User: The target is a bacterial DUF5678 domain-containing protein, and the binder is an antibody Fv. How does the starting design sit on it?

Target: MSDKLSMSQIEKNFHDEWVLIEDPETTDTLQIKSGKVLWHSKDEDEVLRKFGELSPKHSAIIYIGRIIDDKVIII

Starting design: VH: QVQLQESGPGLVKPSETLSLTCTVSGFLIRLSYWHWVRQAPGKGLEWLGVILNNGTTYYNTPFTSRLTISVDTSKNQFSLKLSSVTAADTAVYYCARESDFSFAHWGQGTLVTVSS VL: EIVLTQSPDFQSVTPKEKVTITCRASQSVYDFLHWYQQKPDQSPKLLIKHASTLESGIPSRFSGSGSGTDFTLTINSLEAEDAATYYCQQSYSYPYTFGQGTKLEIK

Co-folded model of the target and the binder:
Amino acid sequence: MSDKLSMSQIEKNFHDEWVLIEDPETTDTLQIKSGKVLWHSKDEDEVLRKFGELSPKHSAIIYIGRIIDDKVIII
Amino acid sequence: QVQLQESGPGLVKPSETLSLTCTVSGFLIRLSYWHWVRQAPGKGLEWLGVILNNGTTYYNTPFTSRLTISVDTSKNQFSLKLSSVTAADTAVYYCARESDFSFAHWGQGTLVTVSS
Amino acid sequence: EIVLTQSPDFQSVTPKEKVTITCRASQSVYDFLHWYQQKPDQSPKLLIKHASTLESGIPSRFSGSGSGTDFTLTINSLEAEDAATYYCQQSYSYPYTFGQGTKLEIK
Repeated sequence: MSDKLSMSQIEKNFHDEWVLIEDPETTDTLQIKSGKVLWHSKDEDEVLRKFGELSPKHSAIIYIGRIIDDKVIII
Repeated sequence: QVQLQESGPGLVKPSETLSLTCTVSGFLIRLSYWHWVRQAPGKGLEWLGVILNNGTTYYNTPFTSRLTISVDTSKNQFSLKLSSVTAADTAVYYCARESDFSFAHWGQGTLVTVSS
Repeated sequence: EIVLTQSPDFQSVTPKEKVTITCRASQSVYDFLHWYQQKPDQSPKLLIKHASTLESGIPSRFSGSGSGTDFTLTINSLEAEDAATYYCQQSYSYPYTFGQGTKLEIK
């Protein structure tokens, strides 16, 4: 419970990084509201490797930063 | 290690459909974005389009009516179809994996010639 | 569409000299600008990502700088193996675009 972050907190803490989120809470349109941050890195492949190592049952990988089209992988 | 390999016919007749497949090994295709890039002989690199992991596609403007990019997750492959080809479509075709918004993994490229 | 314009189109250079190639974007791409090297009959090879981050395995004589619209690739102490065509590429927005390329030859 105490290790779950809101999307606003994730954006403040991990801008310009890829973030692996466990058990993401989503809106009706599958936008991420909150979740437990398992890993973060500027290197997408580092995050993907951690995804494989940790094997979370429900997760998302998202880039936090200024881009026109969001990059989100919900698993 | 991640490897990409293009395959398909090297010769296509004008007005027909160019069809290529990129076979991905060492990485699950559903975990990345996959691109096609081409290069006409003696010319620069031209981005063609991308397929996202959710099946959404974006195509470069000149190709929106002729280009289809698709994925076959069971074979870990993605493909390109370009209809109504002309000699201007003669090029080396590359597939590429996007990581960190850039292309660190490329296929070796395959030359496709459009000729009668 | 974001147009990337490289300068120069072609440069003949002496080994061990410093080489500078520029890329100008028609609008801001922030740091979503990447540099590739392509040798004859080979696939492009990523050198620099996000304007200034050197890709693993790339010699330290290569460096990148800039943000927004103006970017530079620098080769300190050029080596014969650096003869190639160099491309910048933006991934800020679709369609992704490449610069027209800069060909470097050795004198």

Reply: With each chain numbered sequentially, CDR-H3 is central: heavy Phe101 nestles among target Trp18, Tyr63, Ile67 and Lys71, while heavy Arg97 and Glu98 form salt bridges to target Asp45 and Lys71, respectively. CDR-H1 covers target Leu48, Phe51 and Ile75, and the light chain lines the target loop from Arg66 to Asp69. All structures and outcomes here are predictions, with no measurements behind them.

User: What is your verdict on glutamate in place of light Tyr30: a help, a hindrance, or neither for binding?

Reply: Neither, by prediction, so the starting design remains the incumbent, the best so far. The CDR-L1 tyrosine rests against target Arg66. Glutamate could in principle pair with that arginine, but it finds no lasting contact.

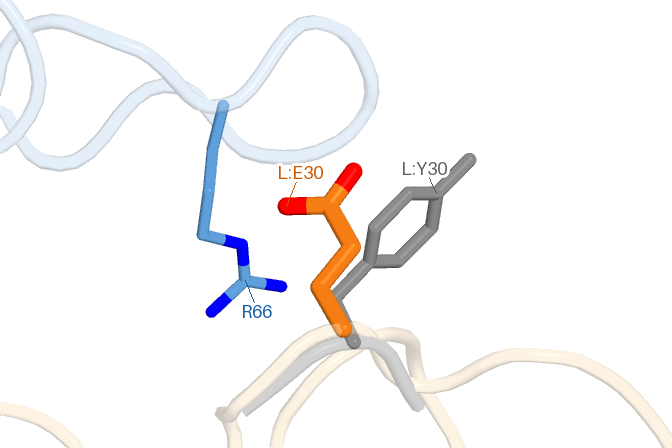
Glutamate in place of light Tyr30 near target Arg66, with the old side chain gray, the new one orange and target residues blue. Here and below, any dashes link polar atoms that lie close in one sampled model; a bond that most other predictions lack is treated as absent in the text.

User: Should the variant with threonine in place of light Tyr94 be considered a downgrade?

Reply: No, it is predicted to be a lateral move, and the incumbent stays. This CDR-L3 position trades packing against target Asp69 for a hydrogen bond to it, apparently an even exchange.

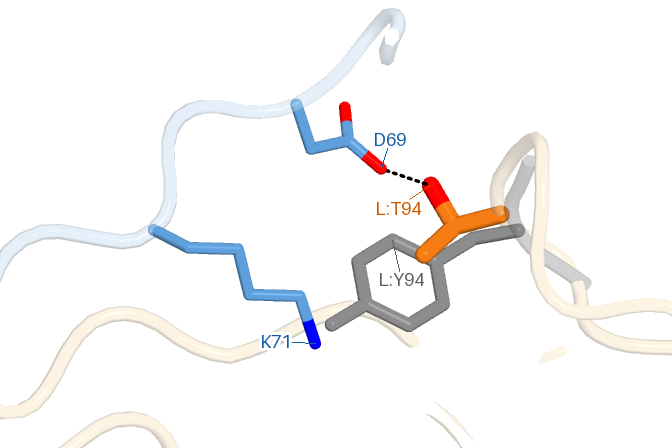
Threonine in place of light Tyr94, with target Asp69 and Lys71.

User: Would aspartate in place of heavy Asn53, plus proline in place of heavy Asp100, be expected to raise or lower binding?

Reply: Lower it sharply, the prediction says, so neither is kept. In the incumbent, heavy Asn53 lies against target Ile73, and heavy Asp100 hydrogen-bonds to target Trp18 and, through its own backbone, to Glu44. The variant cannot be placed reliably. Proline lacks a backbone NH and may disrupt that bonding, but either mutation could be responsible.

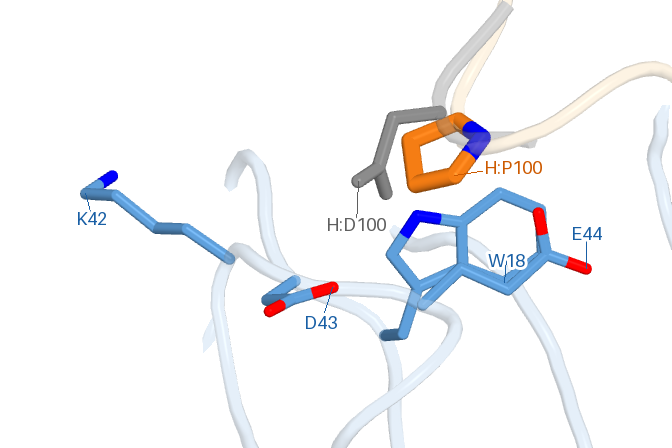
Proline in place of heavy Asp100, overlaid on the earlier pose beside target Trp18, Asp43 and Glu44.

User: Glutamate in place of heavy Phe101, with threonine in place of light Tyr92: good idea or bad idea?

Reply: Bad idea; predicted binding drops steeply, and the incumbent stands. Heavy Phe101 fills the largely nonpolar site around target Trp18, and light Tyr92 covers target Ile67 and Ile68. No dependable pose emerges for the variant. Burying a charge and shrinking an aromatic side chain could both be costly, though their effects are not separated.

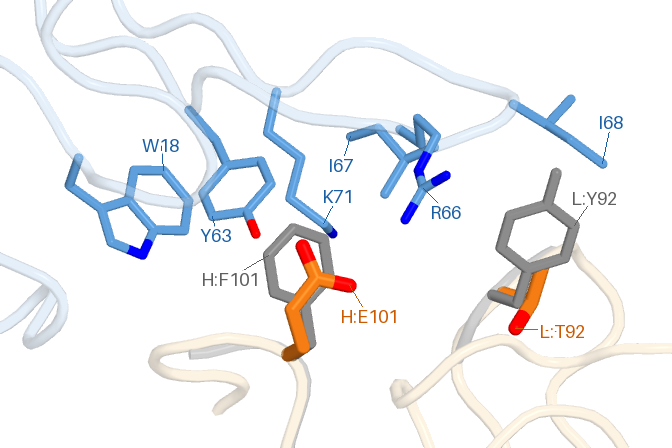
Glutamate in place of heavy Phe101 and threonine in place of light Tyr92, overlaid on the earlier pose with target Trp18, Tyr63, Ile67 and Ile68.

User: Does serine in place of heavy Asp100 make this binder stickier?

Reply: Yes, stickier as modelled, and it becomes the incumbent. The aspartate presses its negative charge close to target Asp43 and Glu44. Serine gives up that packing and the hydrogen bond to target Trp18, but keeps the backbone-mediated bonds with Glu44. Relief from repulsion probably outweighs the losses.

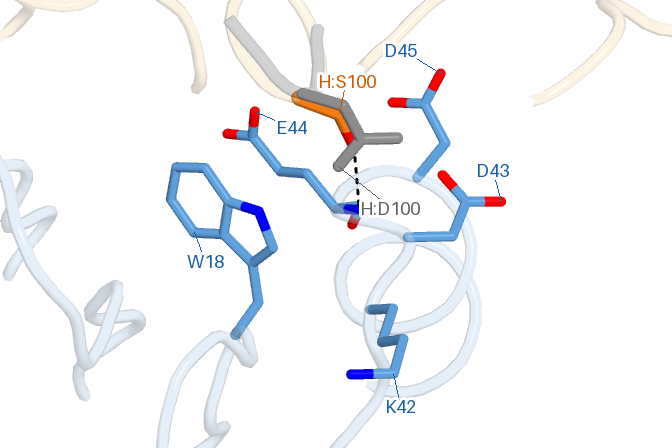
Serine in place of heavy Asp100, with target Trp18, Asp43 and Glu44.

User: Is alanine in place of light Phe32 a help, a hindrance, or neither?

Reply: A predicted hindrance, so phenylalanine stays. Its ring now leans on target Tyr63 and Ile67, whereas alanine holds no contact. Light Tyr92, Ser93 and Tyr94 also lose packing along target Ile68 and Asp69, suggesting that the ring helps seat CDR-L3 in this design.

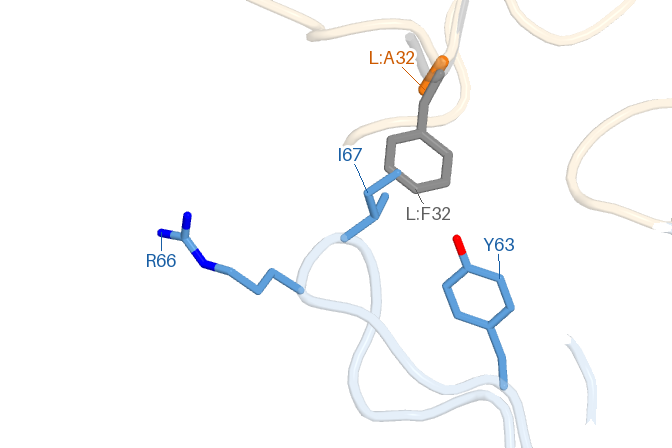
Alanine in place of light Phe32, with target Tyr63, Arg66 and Ile67.

User: Is the variant with leucine in place of heavy Phe101 a downgrade from the incumbent?

Reply: No, a predicted upgrade, and it is carried forward. Leucine meets the same target residues: Trp18, Tyr63, Ile67 and Lys71. Meanwhile heavy Tyr33 reaches target Ile73, and light Tyr92 gains contact with target Arg66 and a backbone-to-backbone hydrogen bond with Ile68. A smaller hydrophobic side chain may let neighbouring loops settle closer.

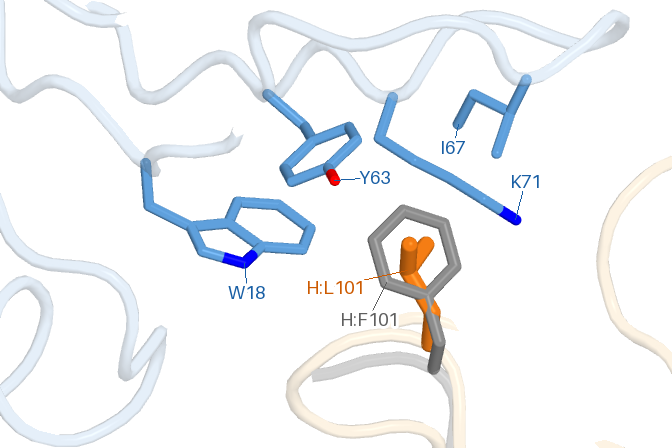
Leucine in place of heavy Phe101, with target Trp18, Tyr63, Ile67 and Lys71.

User: Would alanine in place of light Glu55 raise or lower binding?

Reply: Neither; binding is expected to stay about level, and the mutation is dropped. This CDR-L2 position has no stable contact with the target before or after.

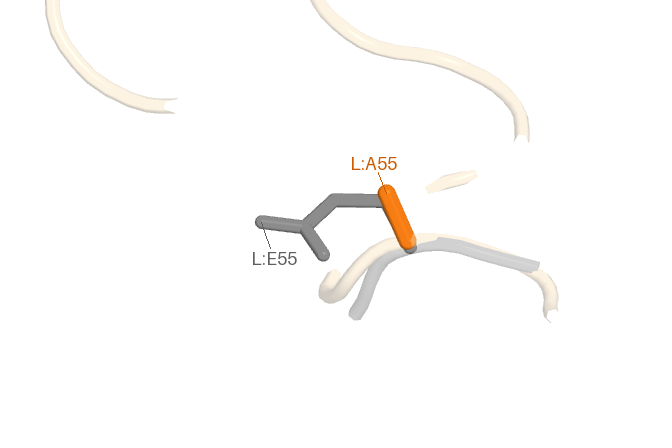
Alanine in place of light Glu55, with no target residue close enough to draw.

User: Asparagine in place of both heavy Leu52 and heavy Ser100: good idea or bad idea?

Reply: Good idea; computed affinity rises, and both join the incumbent. Heavy Asn100 hydrogen-bonds to target Trp18 and Asp43, fits against Asp43 and Glu44, and retains the Glu44 bonds. It offers roughly aspartate's shape with a hydrogen-bond donor and no charge, which plausibly suits this acidic patch.

In CDR-H2, heavy Asn52 only grazes target Val72, where leucine has no steady contact. Heavy Asn53 swaps packing on target Ile73 for a hydrogen bond to the Ile74 backbone, and heavy Leu31 reaches target Leu48. The contacts point toward position 100, but neither mutation is tried alone.

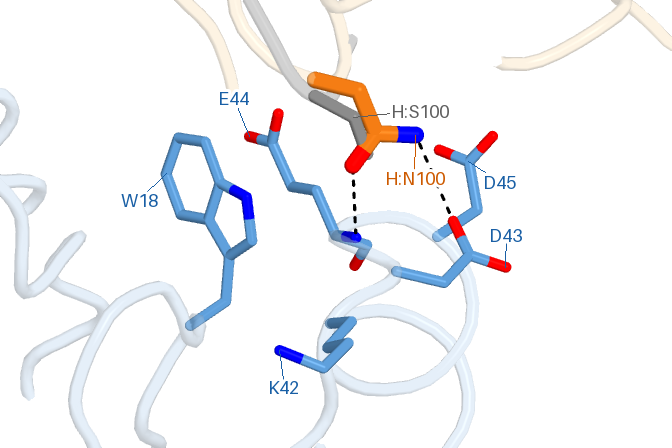
Asparagine in place of heavy Ser100, with target Trp18, Asp43 and Glu44.

User: Does arginine in place of heavy Ser99, with phenylalanine in place of heavy Leu101, make it stickier?

Reply: No, less sticky in the prediction, so the incumbent holds. Arginine replaces serine's hydrogen bond to target Asp45 with a salt bridge, and phenylalanine touches the same residues as leucine. However, heavy Leu31 loses target Leu48, and heavy Asn100 loses its packing against target Asp43. Undoing the earlier leucine gain could explain the decline, leaving arginine's own effect unknown.

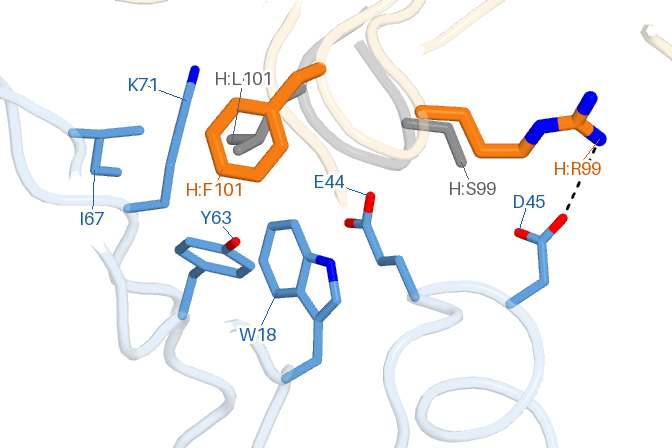
Arginine in place of heavy Ser99 and phenylalanine in place of heavy Leu101, with target Trp18, Asp45, Tyr63 and Ile67.

User: Your verdict on tyrosine in place of heavy Asn52 and histidine in place of heavy Tyr58: help, hindrance, or neither?

Reply: Neither, really, as computed, and the pair is set aside. Heavy Tyr52 hydrogen-bonds to the backbone of target Asp70, while position 58 stays out of steady contact. Heavy Tyr33 gains target Trp18 as heavy Leu31 loses target Leu48, so the changes may cancel.

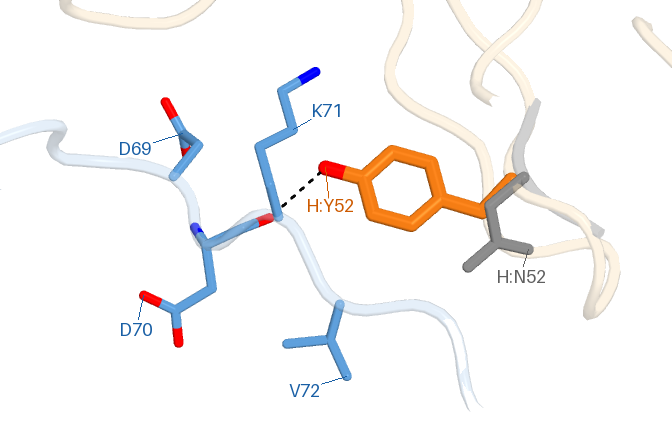
Tyrosine in place of heavy Asn52, with target Asp70, Lys71 and Val72.

User: Should tyrosine in place of light Phe32 count as a downgrade?

Reply: No, essentially a lateral move in predicted binding, so it is not adopted. The ring still lies against target Tyr63, Arg66 and Ile67, and adds hydrogen bonds to Tyr63 and the Arg66 backbone. These may only repay the cost of taking the hydroxyl out of water.

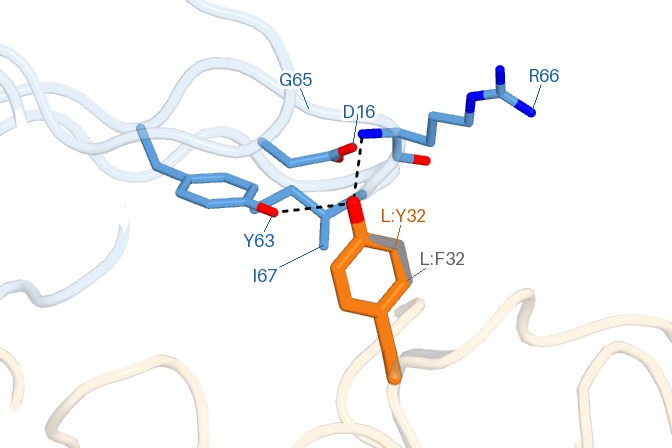
Tyrosine in place of light Phe32, with target Tyr63, Arg66 and Ile67.

User: Relative to the incumbent, would glutamate in place of heavy Asn54 raise or lower binding?

Reply: Neither; modelled binding is about the same, and asparagine stays. It merely brushes target Leu30 and Ile74, and glutamate just skims Ile74, so little seems to depend on this edge of CDR-H2.

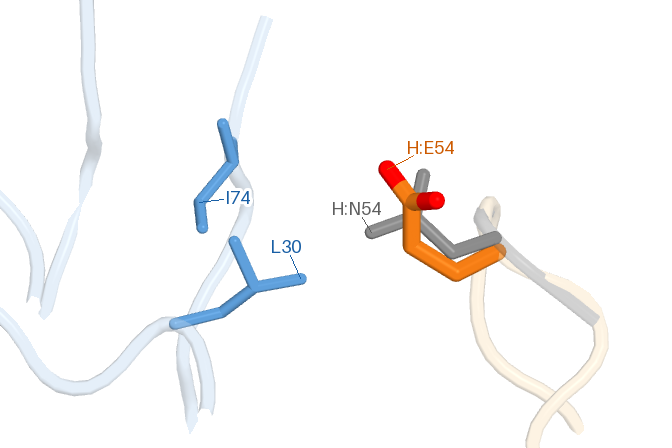
Glutamate in place of heavy Asn54, with target Leu30 and Ile74.

User: Alanine in place of light Phe32, now on this incumbent: good idea or bad idea?

Reply: Neither, really. Predicted binding holds steady, and the incumbent is unchanged. Packing on target Tyr63, Arg66 and Ile67 dwindles to a faint touch on Ile67, and heavy Leu31 loses target Leu48. This time, though, CDR-L3 keeps its contacts. Perhaps the intervening heavy-chain mutations make its seating less dependent on the ring.

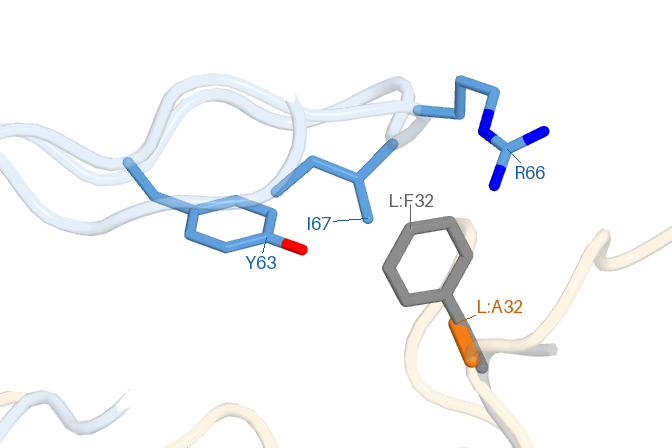
Alanine in place of light Phe32, beside target Tyr63, Arg66 and Ile67.

User: Does isoleucine in place of heavy Ser32, with leucine in place of heavy Asn100, make the binder stickier?

Reply: No, it is predicted to be far less sticky, and both are discarded. Heavy Ser32 scarcely reaches target Ile73, while heavy Asn100 bonds into the acidic patch. The variant's pose is uncertain. Leucine's side chain cannot make those hydrogen bonds, and isoleucine might crowd CDR-H1, but the blame cannot be divided.

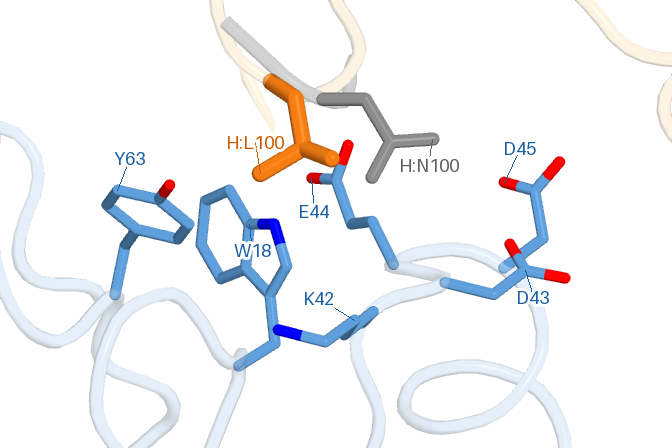
Leucine in place of heavy Asn100, overlaid on the earlier pose with target Trp18, Asp43 and Glu44.

User: Is arginine in place of heavy Glu98 a help, a hindrance, or neither?

Reply: A large hindrance to predicted binding, so glutamate stays. The salt bridge to target Lys71 disappears, and arginine instead lies against target Asp70, bonding to its backbone. Heavy Tyr33 shifts from target Lys71 to Asp70, which light Tyr94 also engages. Heavy Asn100 loses its bond to target Trp18, and heavy Leu31 loses target Leu48. Reversing the charge beside the lysine seems to unsettle the wider interface.

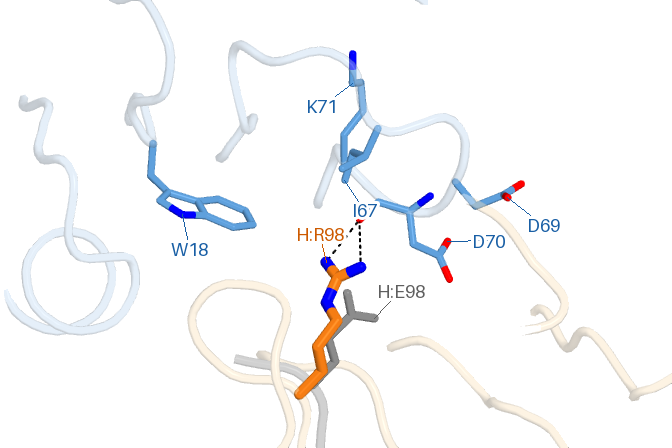
Arginine in place of heavy Glu98, with target Trp18, Asp70 and Lys71.

User: Which design is best overall?

Reply: The one with asparagine in place of heavy Leu52 and Asp100, and leucine in place of heavy Phe101. It is predicted to bind far better than the start, with a confidently modelled interface.

Final design: VH: QVQLQESGPGLVKPSETLSLTCTVSGFLIRLSYWHWVRQAPGKGLEWLGVINNNGTTYYNTPFTSRLTISVDTSKNQFSLKLSSVTAADTAVYYCARESNLSFAHWGQGTLVTVSS VL: EIVLTQSPDFQSVTPKEKVTITCRASQSVYDFLHWYQQKPDQSPKLLIKHASTLESGIPSRFSGSGSGTDFTLTINSLEAEDAATYYCQQSYSYPYTFGQGTKLEIK

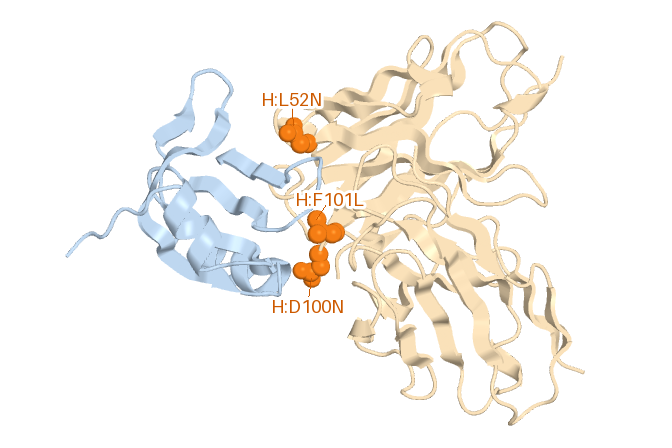
The final complex, with the target pale blue, the binder pale orange and side chains that differ from the start as orange spheres.

User: What does this target want from a binder?

Reply: The predictions favor a CDR-H3 matched to the local chemistry: an acid at heavy 98 for target Lys71, a neutral polar residue at heavy 100 beside target Asp43 and Glu44, and a hydrophobic one at heavy 101, leucine over phenylalanine, against target Trp18, Tyr63 and Ile67. Heavy Arg97 and Ser99 hold target Asp45.

Around that core, the favored design sets heavy Phe27 and Leu31 against the nonpolar patch at target Leu48, heavy Tyr33 along target Lys71 to Ile73, and light-chain aromatics along the target's Arg66 to Asp69 loop. Extra hydrogen bonds at the rim bring no clear predicted gain.

The predictions argue against arginine at heavy 98 and aspartate at heavy 100, while the cost of trimming light Phe32 depends on the rest of the design. Proline or leucine at heavy 100 and glutamate at heavy 101 also look best avoided, though that evidence comes only from paired mutations.